Side-chain replacements in a minibinder against a cyclic nucleotide-binding domain

The target is a cyclic nucleotide-binding domain-containing protein from the Bacillus cereus group.

Target sequence: MKKICNSIKLAEYMKQNNIDSFFSNDMKPYMELIFFKKNEFICRENEEIDYLFFFVEGKAKAFNTLSNGKSVLLCFYDSLQLLGDVELIHSQKTASNVQVMADSYCVGLPLGKVRHQLFHDAKFL

Starting binder sequence: GHFFRFFFSSFQSYRIVEGIFRSFVQQFKELKREGDYEVADELLAIIRNFLRDLRRNGFPPRPIRRFRRILREAQ

Predicted complex (target, then binder):
């Protein structure tokens, strides 16, 4: 993944997707614009997640891999989706792989910085 | 919570969810026909989690009951 230093583009994605409305607390200072190149993984199953991601542009697939190497497709993402909220709330590792199928953008919230605020956020919870 | 509304709030996604579920059941049956019983059990666990997540996120209960019946009949 690649962090993009572009406050104007970040603000545009946040406004277009009404991302501030998901929180009671002001999370704007912690938000990051993140780019995923085609075929990169946003997360991998059975790994810890370091971000809460708002998928805001692109295309991705969620899937599991069986022990015989075959993939089991769970869903596609092509519009606003939140990733990592269940893992945060339940202190769980990721349940699935999420791989971008095209160059894609997320608004990311680093959990190491905001975990406390999120656990006390009435709208988010 | 209200946050998951974008994932599971639309009845328009029903056909997509049904298609995914039918694909699971077909793969499960194929694994069993091939004698891959351990891998079939892995897939069964994935299918059960998928149905549980649908229920937890407000997907209609009547289709979920039908999916569970189909899954039992495939076992």
């Amino acid at each position: 993944m690649k962090k993009i230093c572009n406050s104007i583009k970040l603000a545009e994605y946040m406004k277009q997707n009404n991302i501030d409305s998901f929180f009671s607390n002001d999370m704007k200072p912690y938000m990051e614009l993140i780019f995923f190149k085609k075929n990169e993984f946003i997360c991998r199953e059975n790994e810890e997640i370091d971000y809460l991601f708002f998928f805001v542009e692109g295309k991705a697939k969620a899937f599991n891999t069986l022990s015989n190497g075959k993939s089991v497709l769970l869903c596609f993402y092509d519009s606003l989706q939140l990733l990592g909220d269940v893992e945060l709330i339940h202190s769980q590792k990721t349940a699935s792989n999420v791989q971008v199928m095209a160059d894609s953008y997320c608004v990311g919230l680093p959990l190491g910085k905001v975990r406390h605020q999120l656990f006390h956020d009435a709208k988010f919870l | 919570g209200h946050f998951f509304r974008f994932f599971f709030s639309s009845f328009q996604s029903y056909r997509i969810v049904e298609g995914i579920f039918r694909s699971f059941v077909q793969q499960f049956k194929e694994l069993k026909r091939e004698g891959d019983y351990e891998v079939a059990d892995e897939l069964l666990a994935i299918i059960r989690n998928f149905l549980r997540d649908l229920r937890r996120n407000g997907f209609p209960p009547r289709p979920i009951r039908r999916f569970r019946r189909i899954l039992r009949e495939a076992q």

All structures here are computer models, and every effect on binding is predicted from them rather than measured.

The first mutant combines F3W, in the binder's N-terminal loop, with L31K, in its first helix. F3 grazes target F22, L82 and D85, and L31 grazes target L66 and N68. The variant shows much poorer predicted binding than the reference, the best design so far, which here is the starting binder. It has no reliable pose, and the two effects cannot be separated.

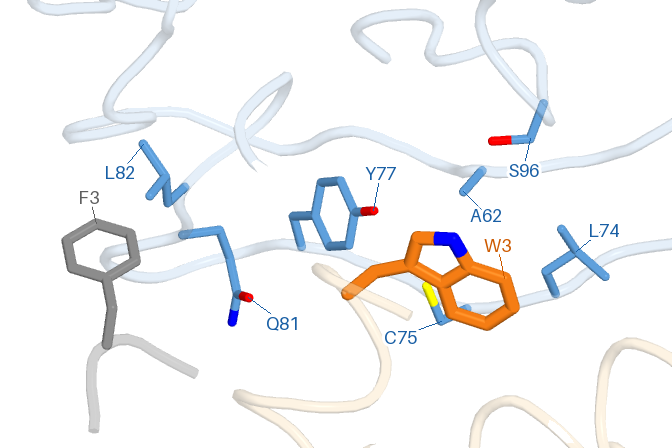
F3W overlaid on the earlier pose near target Y77, Q81 and L82, with the old side chain gray, the new one orange and target residues blue. Only one of the repeated predictions is pictured each time, with dashes for its possible hydrogen bonds; a bond that most other predictions lack is treated as absent in the text.

The next mutant pairs F3Y with F50M, in the second helix, where F50 lightly touches target L74. Bearing these replacements, the binder is predicted to bind less strongly. Its placement is uncertain, though losing the ring beside L74 may contribute.

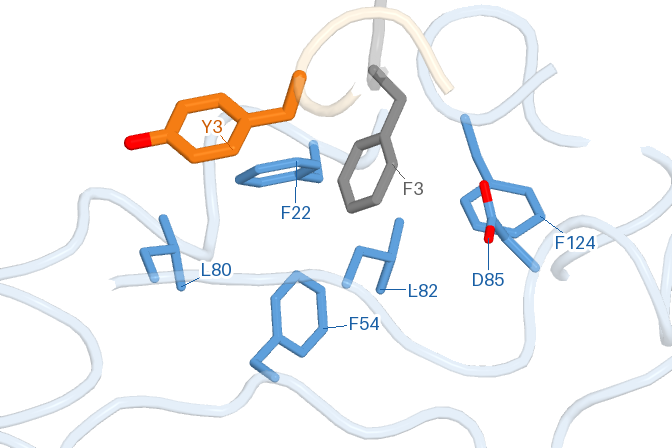
F3Y with target F22, L82 and D85.

F8Y alters a loop residue with no lasting target contact. The binder carrying it is predicted to match the reference. Y8 also stays clear of the target, so the added hydroxyl presumably has nothing to engage.

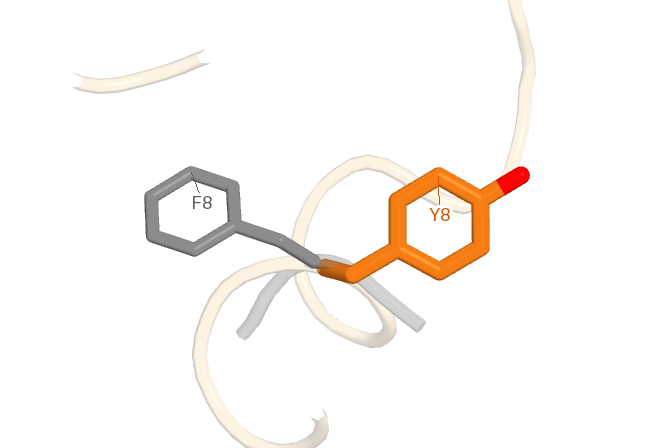
F8Y, with no target residue close enough to draw.

L31Y enlarges the leucine that brushes target L66 and N68. Predicted binding trails that of the reference. Y31 packs against L66 and hydrogen-bonds to N68, so these apparently favorable contacts do not explain the loss.

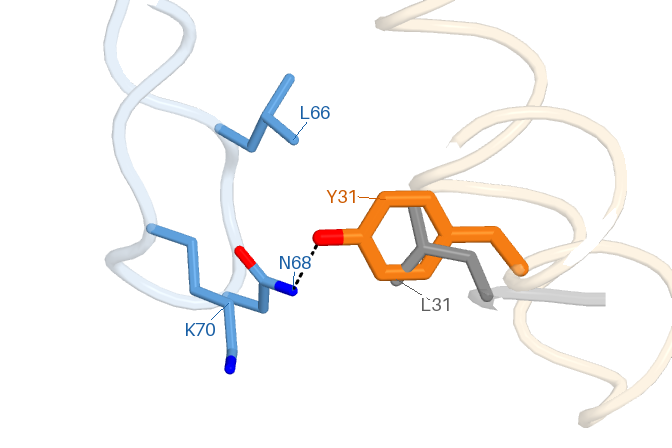
L31Y with target L66, N68 and K70.

F3W now appears alone, replacing the ring that skims target F22, L82 and D85. The variant shows essentially unchanged predicted binding, and W3 only brushes target Q81 and L82. This suggests that the first mutant suffers from L31K or from the combination.

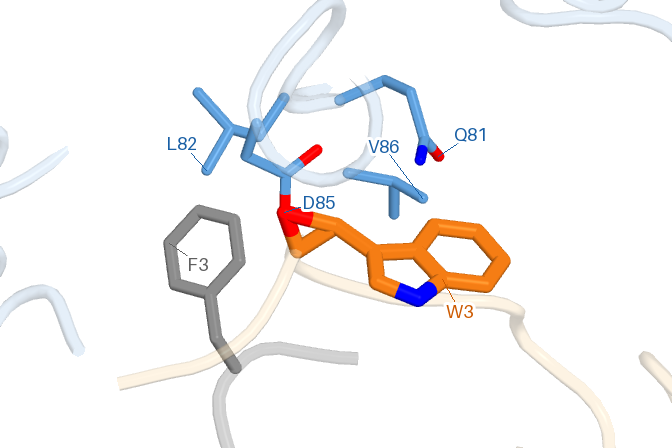
F3W near target Q81, L82 and D85, with the old binder overlaid on the new pose.

E42P changes a second-helix glutamate that lies against target S67 and hydrogen-bonds to both its side chain and backbone. With this replacement, the binder is predicted to bind far less strongly, and no dependable pose emerges. Proline cannot supply those bonds and tends to distort helices, and either could account for the loss.

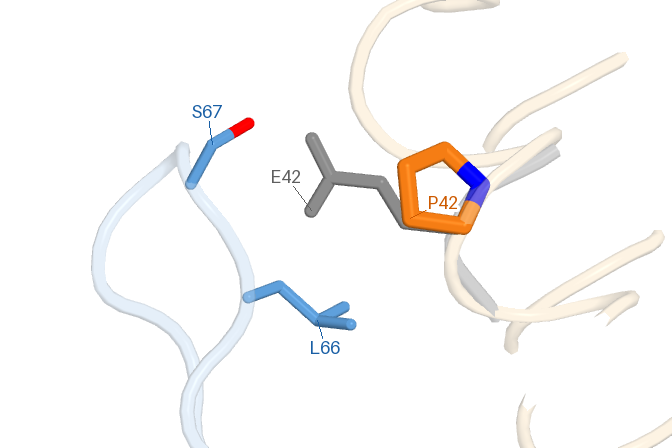
E42P overlaid on the earlier pose beside target L66 and S67.

V39L and L43I change neighboring turns of the second helix, where V39 rests on target L66 and N68, and L43 on target V72. This mutant is predicted to underperform the reference by a wide margin, and its pose is unresolved. Both side chains remain greasy, so shape probably matters at one or both sites.

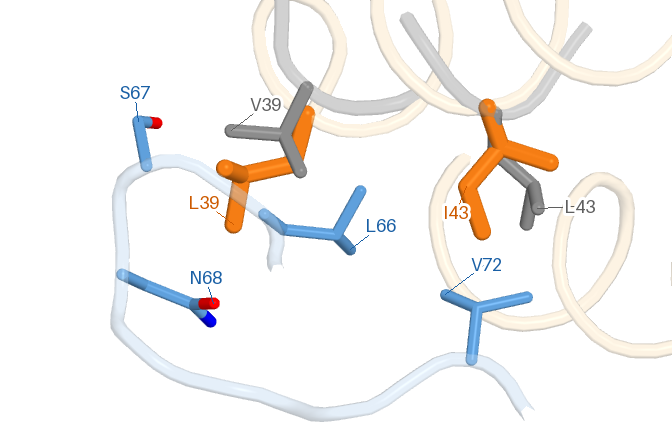
V39L and L43I with target L66, N68 and V72.

V39I adds one carbon to the valine lying against target L66 and N68. Predicted binding falls behind that of the reference, without a trustworthy pose. Together with the preceding mutant, this suggests little room beyond valine.

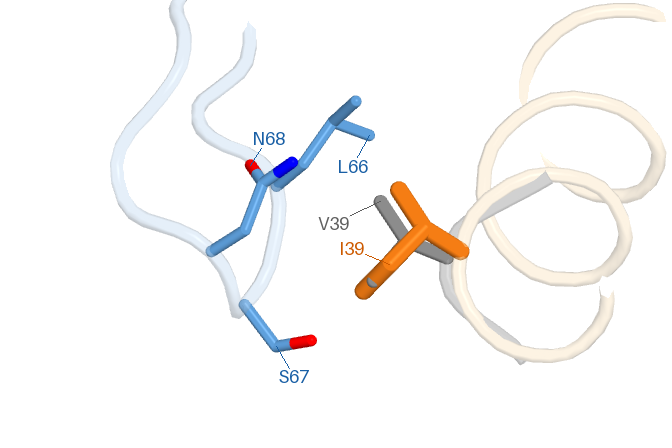
V39I with target L66, S67 and N68.

F4K and L43W replace a loop ring that packs against target V86 and the leucine on target V72. The variant shows much poorer predicted binding and no settled pose. A charge at a nonpolar contact and crowding at V72 are both plausible causes.

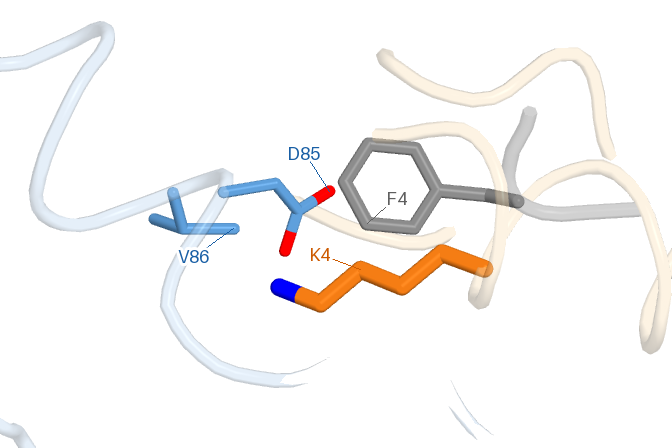
F4K with target D85 and V86.

E34M replaces a first-helix glutamate that makes no steady target contact. Bearing it, the binder is predicted to bind less strongly, and its placement becomes uncertain. Direct contacts offer no explanation, although the charge might help at longer range.

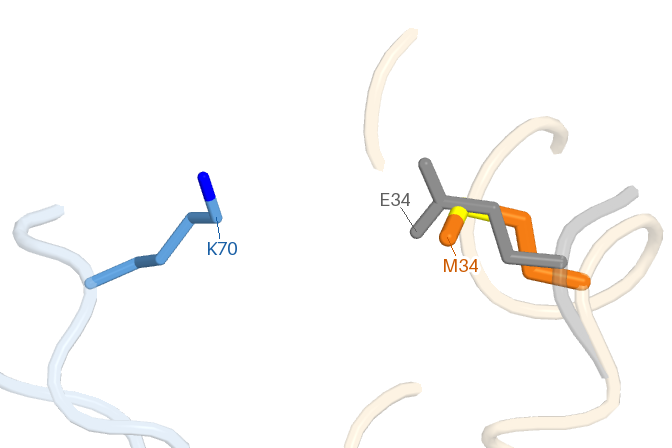
E34M near target K70.

F3N is combined with L31Y, changing the light contacts with target F22, L82 and D85 and with target L66 and N68. This mutant is predicted to underperform the reference. The pose shifts, N3 has no steady partner, and Y31 again packs on L66 and bonds to N68. Since L31Y is unfavorable alone in this background, F3N need not be responsible.

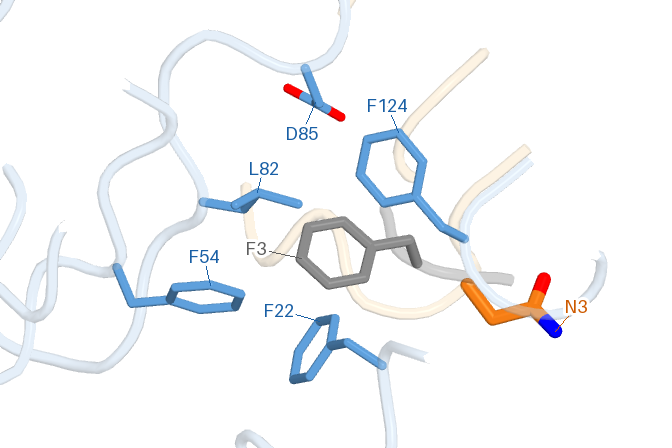
F3N with target F22, L82 and D85.

F3Y and F6W enlarge two loop rings, F3 at the edge of target F22, L82 and D85, and F6 against target L80. Predicted binding resembles that of the reference. Y3 grazes L82 and D85 while W6 loses steady contact, so the L80 contact seems dispensable. The tolerance of Y3 also casts suspicion on F50M in the second mutant.

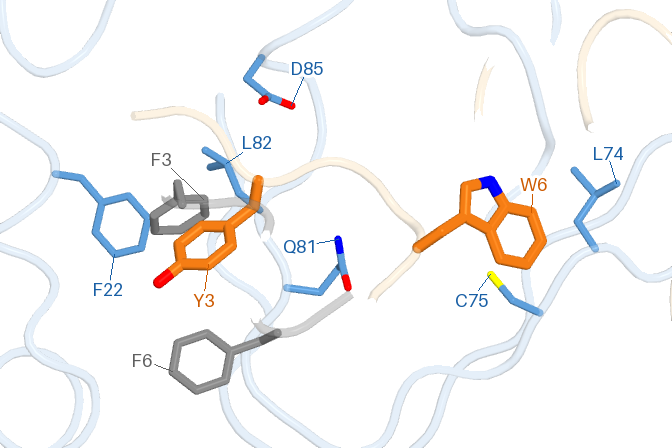
F3Y and F6W near target F22, Q81 and L82, with the old binder overlaid on the new pose.

G1S and F7S place serines in the loop, where G1 grazes target L125 and F7 lies against target Q81. The variant shows better predicted binding and becomes the reference, carrying both replacements forward. S1 still grazes L125, S7 has no steady contact, and the pose shifts. Shedding a bulky ring may let the binder settle differently, but neither replacement is tested alone.

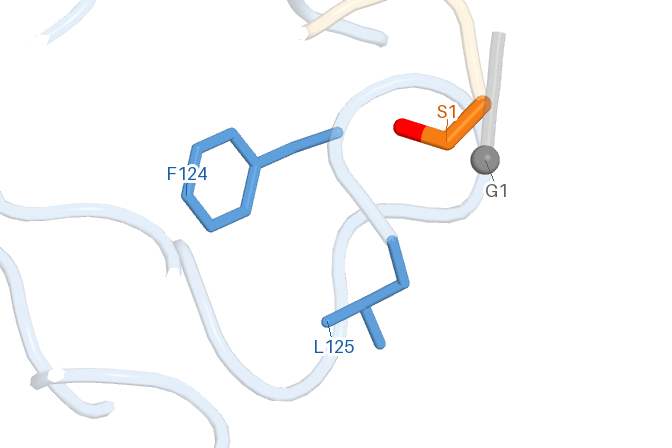
G1S with target F124 and L125.

F24N replaces a first-helix ring lying across target strand residues V72, L73 and L74. With this replacement, the binder is predicted to bind far more strongly, and it becomes the reference. N24 hydrogen-bonds to the backbone of L73. The pose shifts, bringing binder F6 against target C75 and binder F50 against target L74. The small amide probably satisfies an exposed backbone group while letting nearby nonpolar side chains approach the strand.

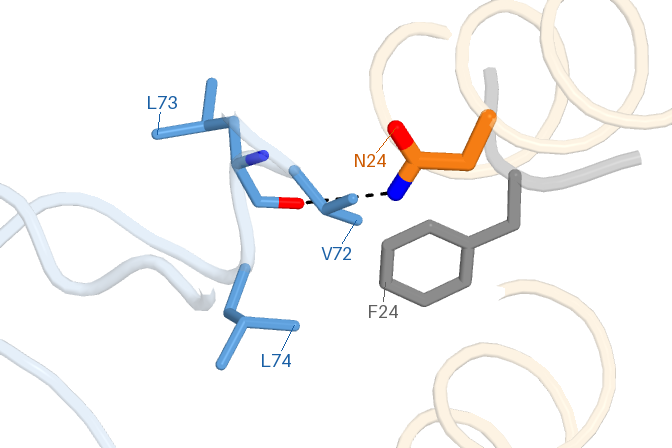
F24N with target V72, L73 and L74.

R5L and I46Y alter a loop residue whose backbone hydrogen-bonds to target Q81 and a second-helix residue resting on target N64 and V72. The mutant is predicted to underperform the reference. L5 packs against target C75 and Y77 instead, and Y46 adds target L66 to its partners. Binder L43 also reaches L66, and binder Q27 bonds to the backbone of target S71. The lost Q81 bond or the bulk of tyrosine may outweigh these additions.

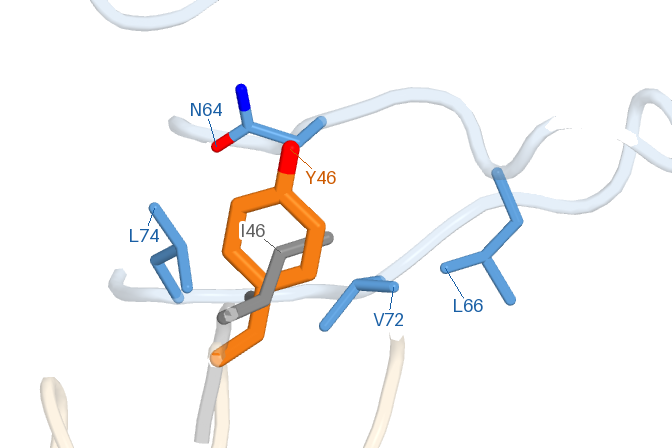
I46Y with target N64, L66, V72 and L74.

V17L accompanies L31Y in the first helix, where V17 has no steady target contact and L31 brushes target L66 and N68. Predicted binding surpasses that of the reference, and both replacements are kept. L17 grazes target L74 and C75, and Y31 makes its familiar L66 and N68 contacts. In a shifted pose, binder F50 gains target C75 and binder R56 gains target H90, while binder V39 leaves L66. Because Y31 makes the same contacts in weaker mutants, the gain may stem from V17L or depend on the altered background.

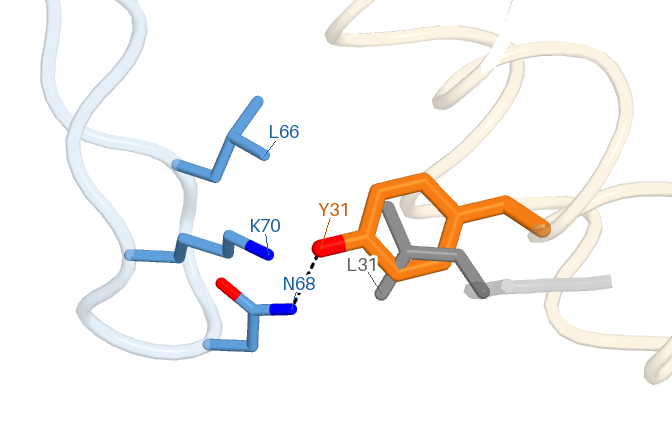
L31Y with target L66, N68 and K70.

F3N and R5P change the loop, where F3 now packs against target F22 and L82, and R5 only grazes target Q81. The variant shows about the same predicted binding, and the reference stands. Neither new residue holds a steady contact, suggesting that the old contacts contribute little.

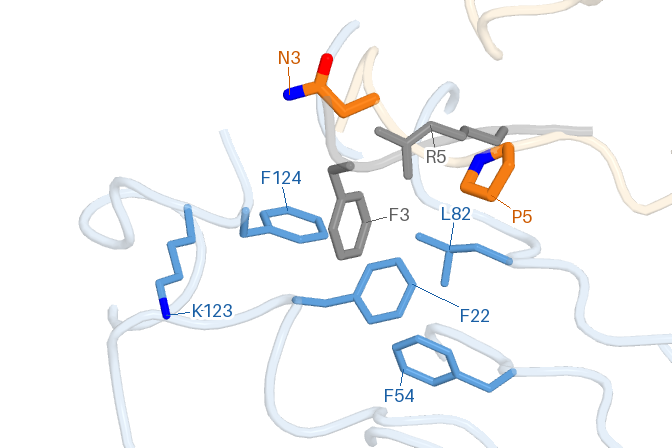
F3N and R5P with target F22, L82 and K123.

F3N is next paired with R55K, removing the ring on target F22 and L82 and changing a second-helix arginine with no lasting target contact. The binder is predicted to bind with similar strength, and neither replacement is kept. N3 hydrogen-bonds to the backbone of target K123, perhaps offsetting the lost packing, while K55 finds no partner.

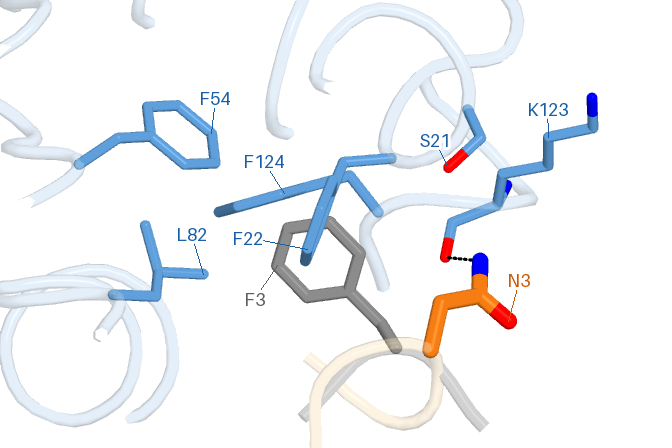
F3N with target F22, L82 and K123.

The best design overall is the V17L and L31Y mutant, which also carries G1S, F7S and F24N. Its interface is modelled with confidence, and its predicted binding is far better than that of the starting binder.

Final binder sequence: SHFFRFSFSSFQSYRILEGIFRSNVQQFKEYKREGDYEVADELLAIIRNFLRDLRRNGFPPRPIRRFRRILREAQ

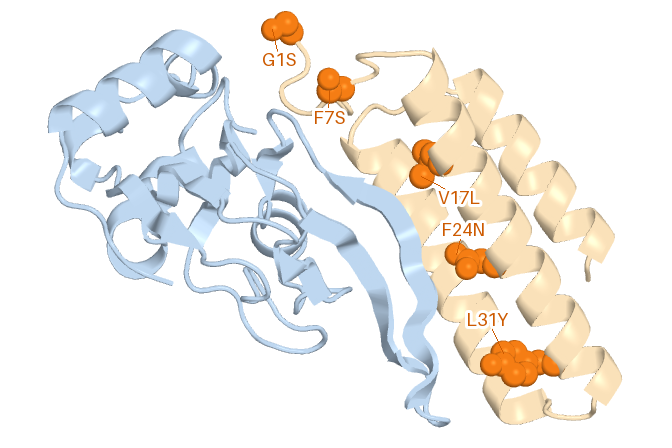
The final complex, with the target pale blue, the binder pale orange and the side chains that differ from the start as orange spheres.

The predictions favor a binder that covers the target strand from V72 to F76 with nonpolar side chains and offers its backbone a small polar partner. Binder I16, I20, L43, I46 and F50 provide the cover, and N24, the source of the clearest gain, bonds to the backbone of L73. Around the target's S67 loop, the models favor glutamate at binder position 42 for hydrogen bonding and a compact valine at 39. Tyrosine at 31 reaches target L66 and N68, but appears in an improved design only alongside L17 and the earlier replacements.

On the target helix, binder F4 meets D85 and I89, and binder R56 meets V86 and H90. Binder S7 bonds to target S79 in the final model, while positions 3 and 8 tolerate the alternatives tried.

The predictions argue against phenylalanine at binder position 24, proline at 42, larger side chains at 39 and methionine at 34. Lysine at 4 or 31, isoleucine or tryptophan at 43, leucine at 5, tyrosine at 46 and methionine at 50 are also suspect, though each appears only in a double mutant. Extra contacts alone do not ensure better predicted binding to this target.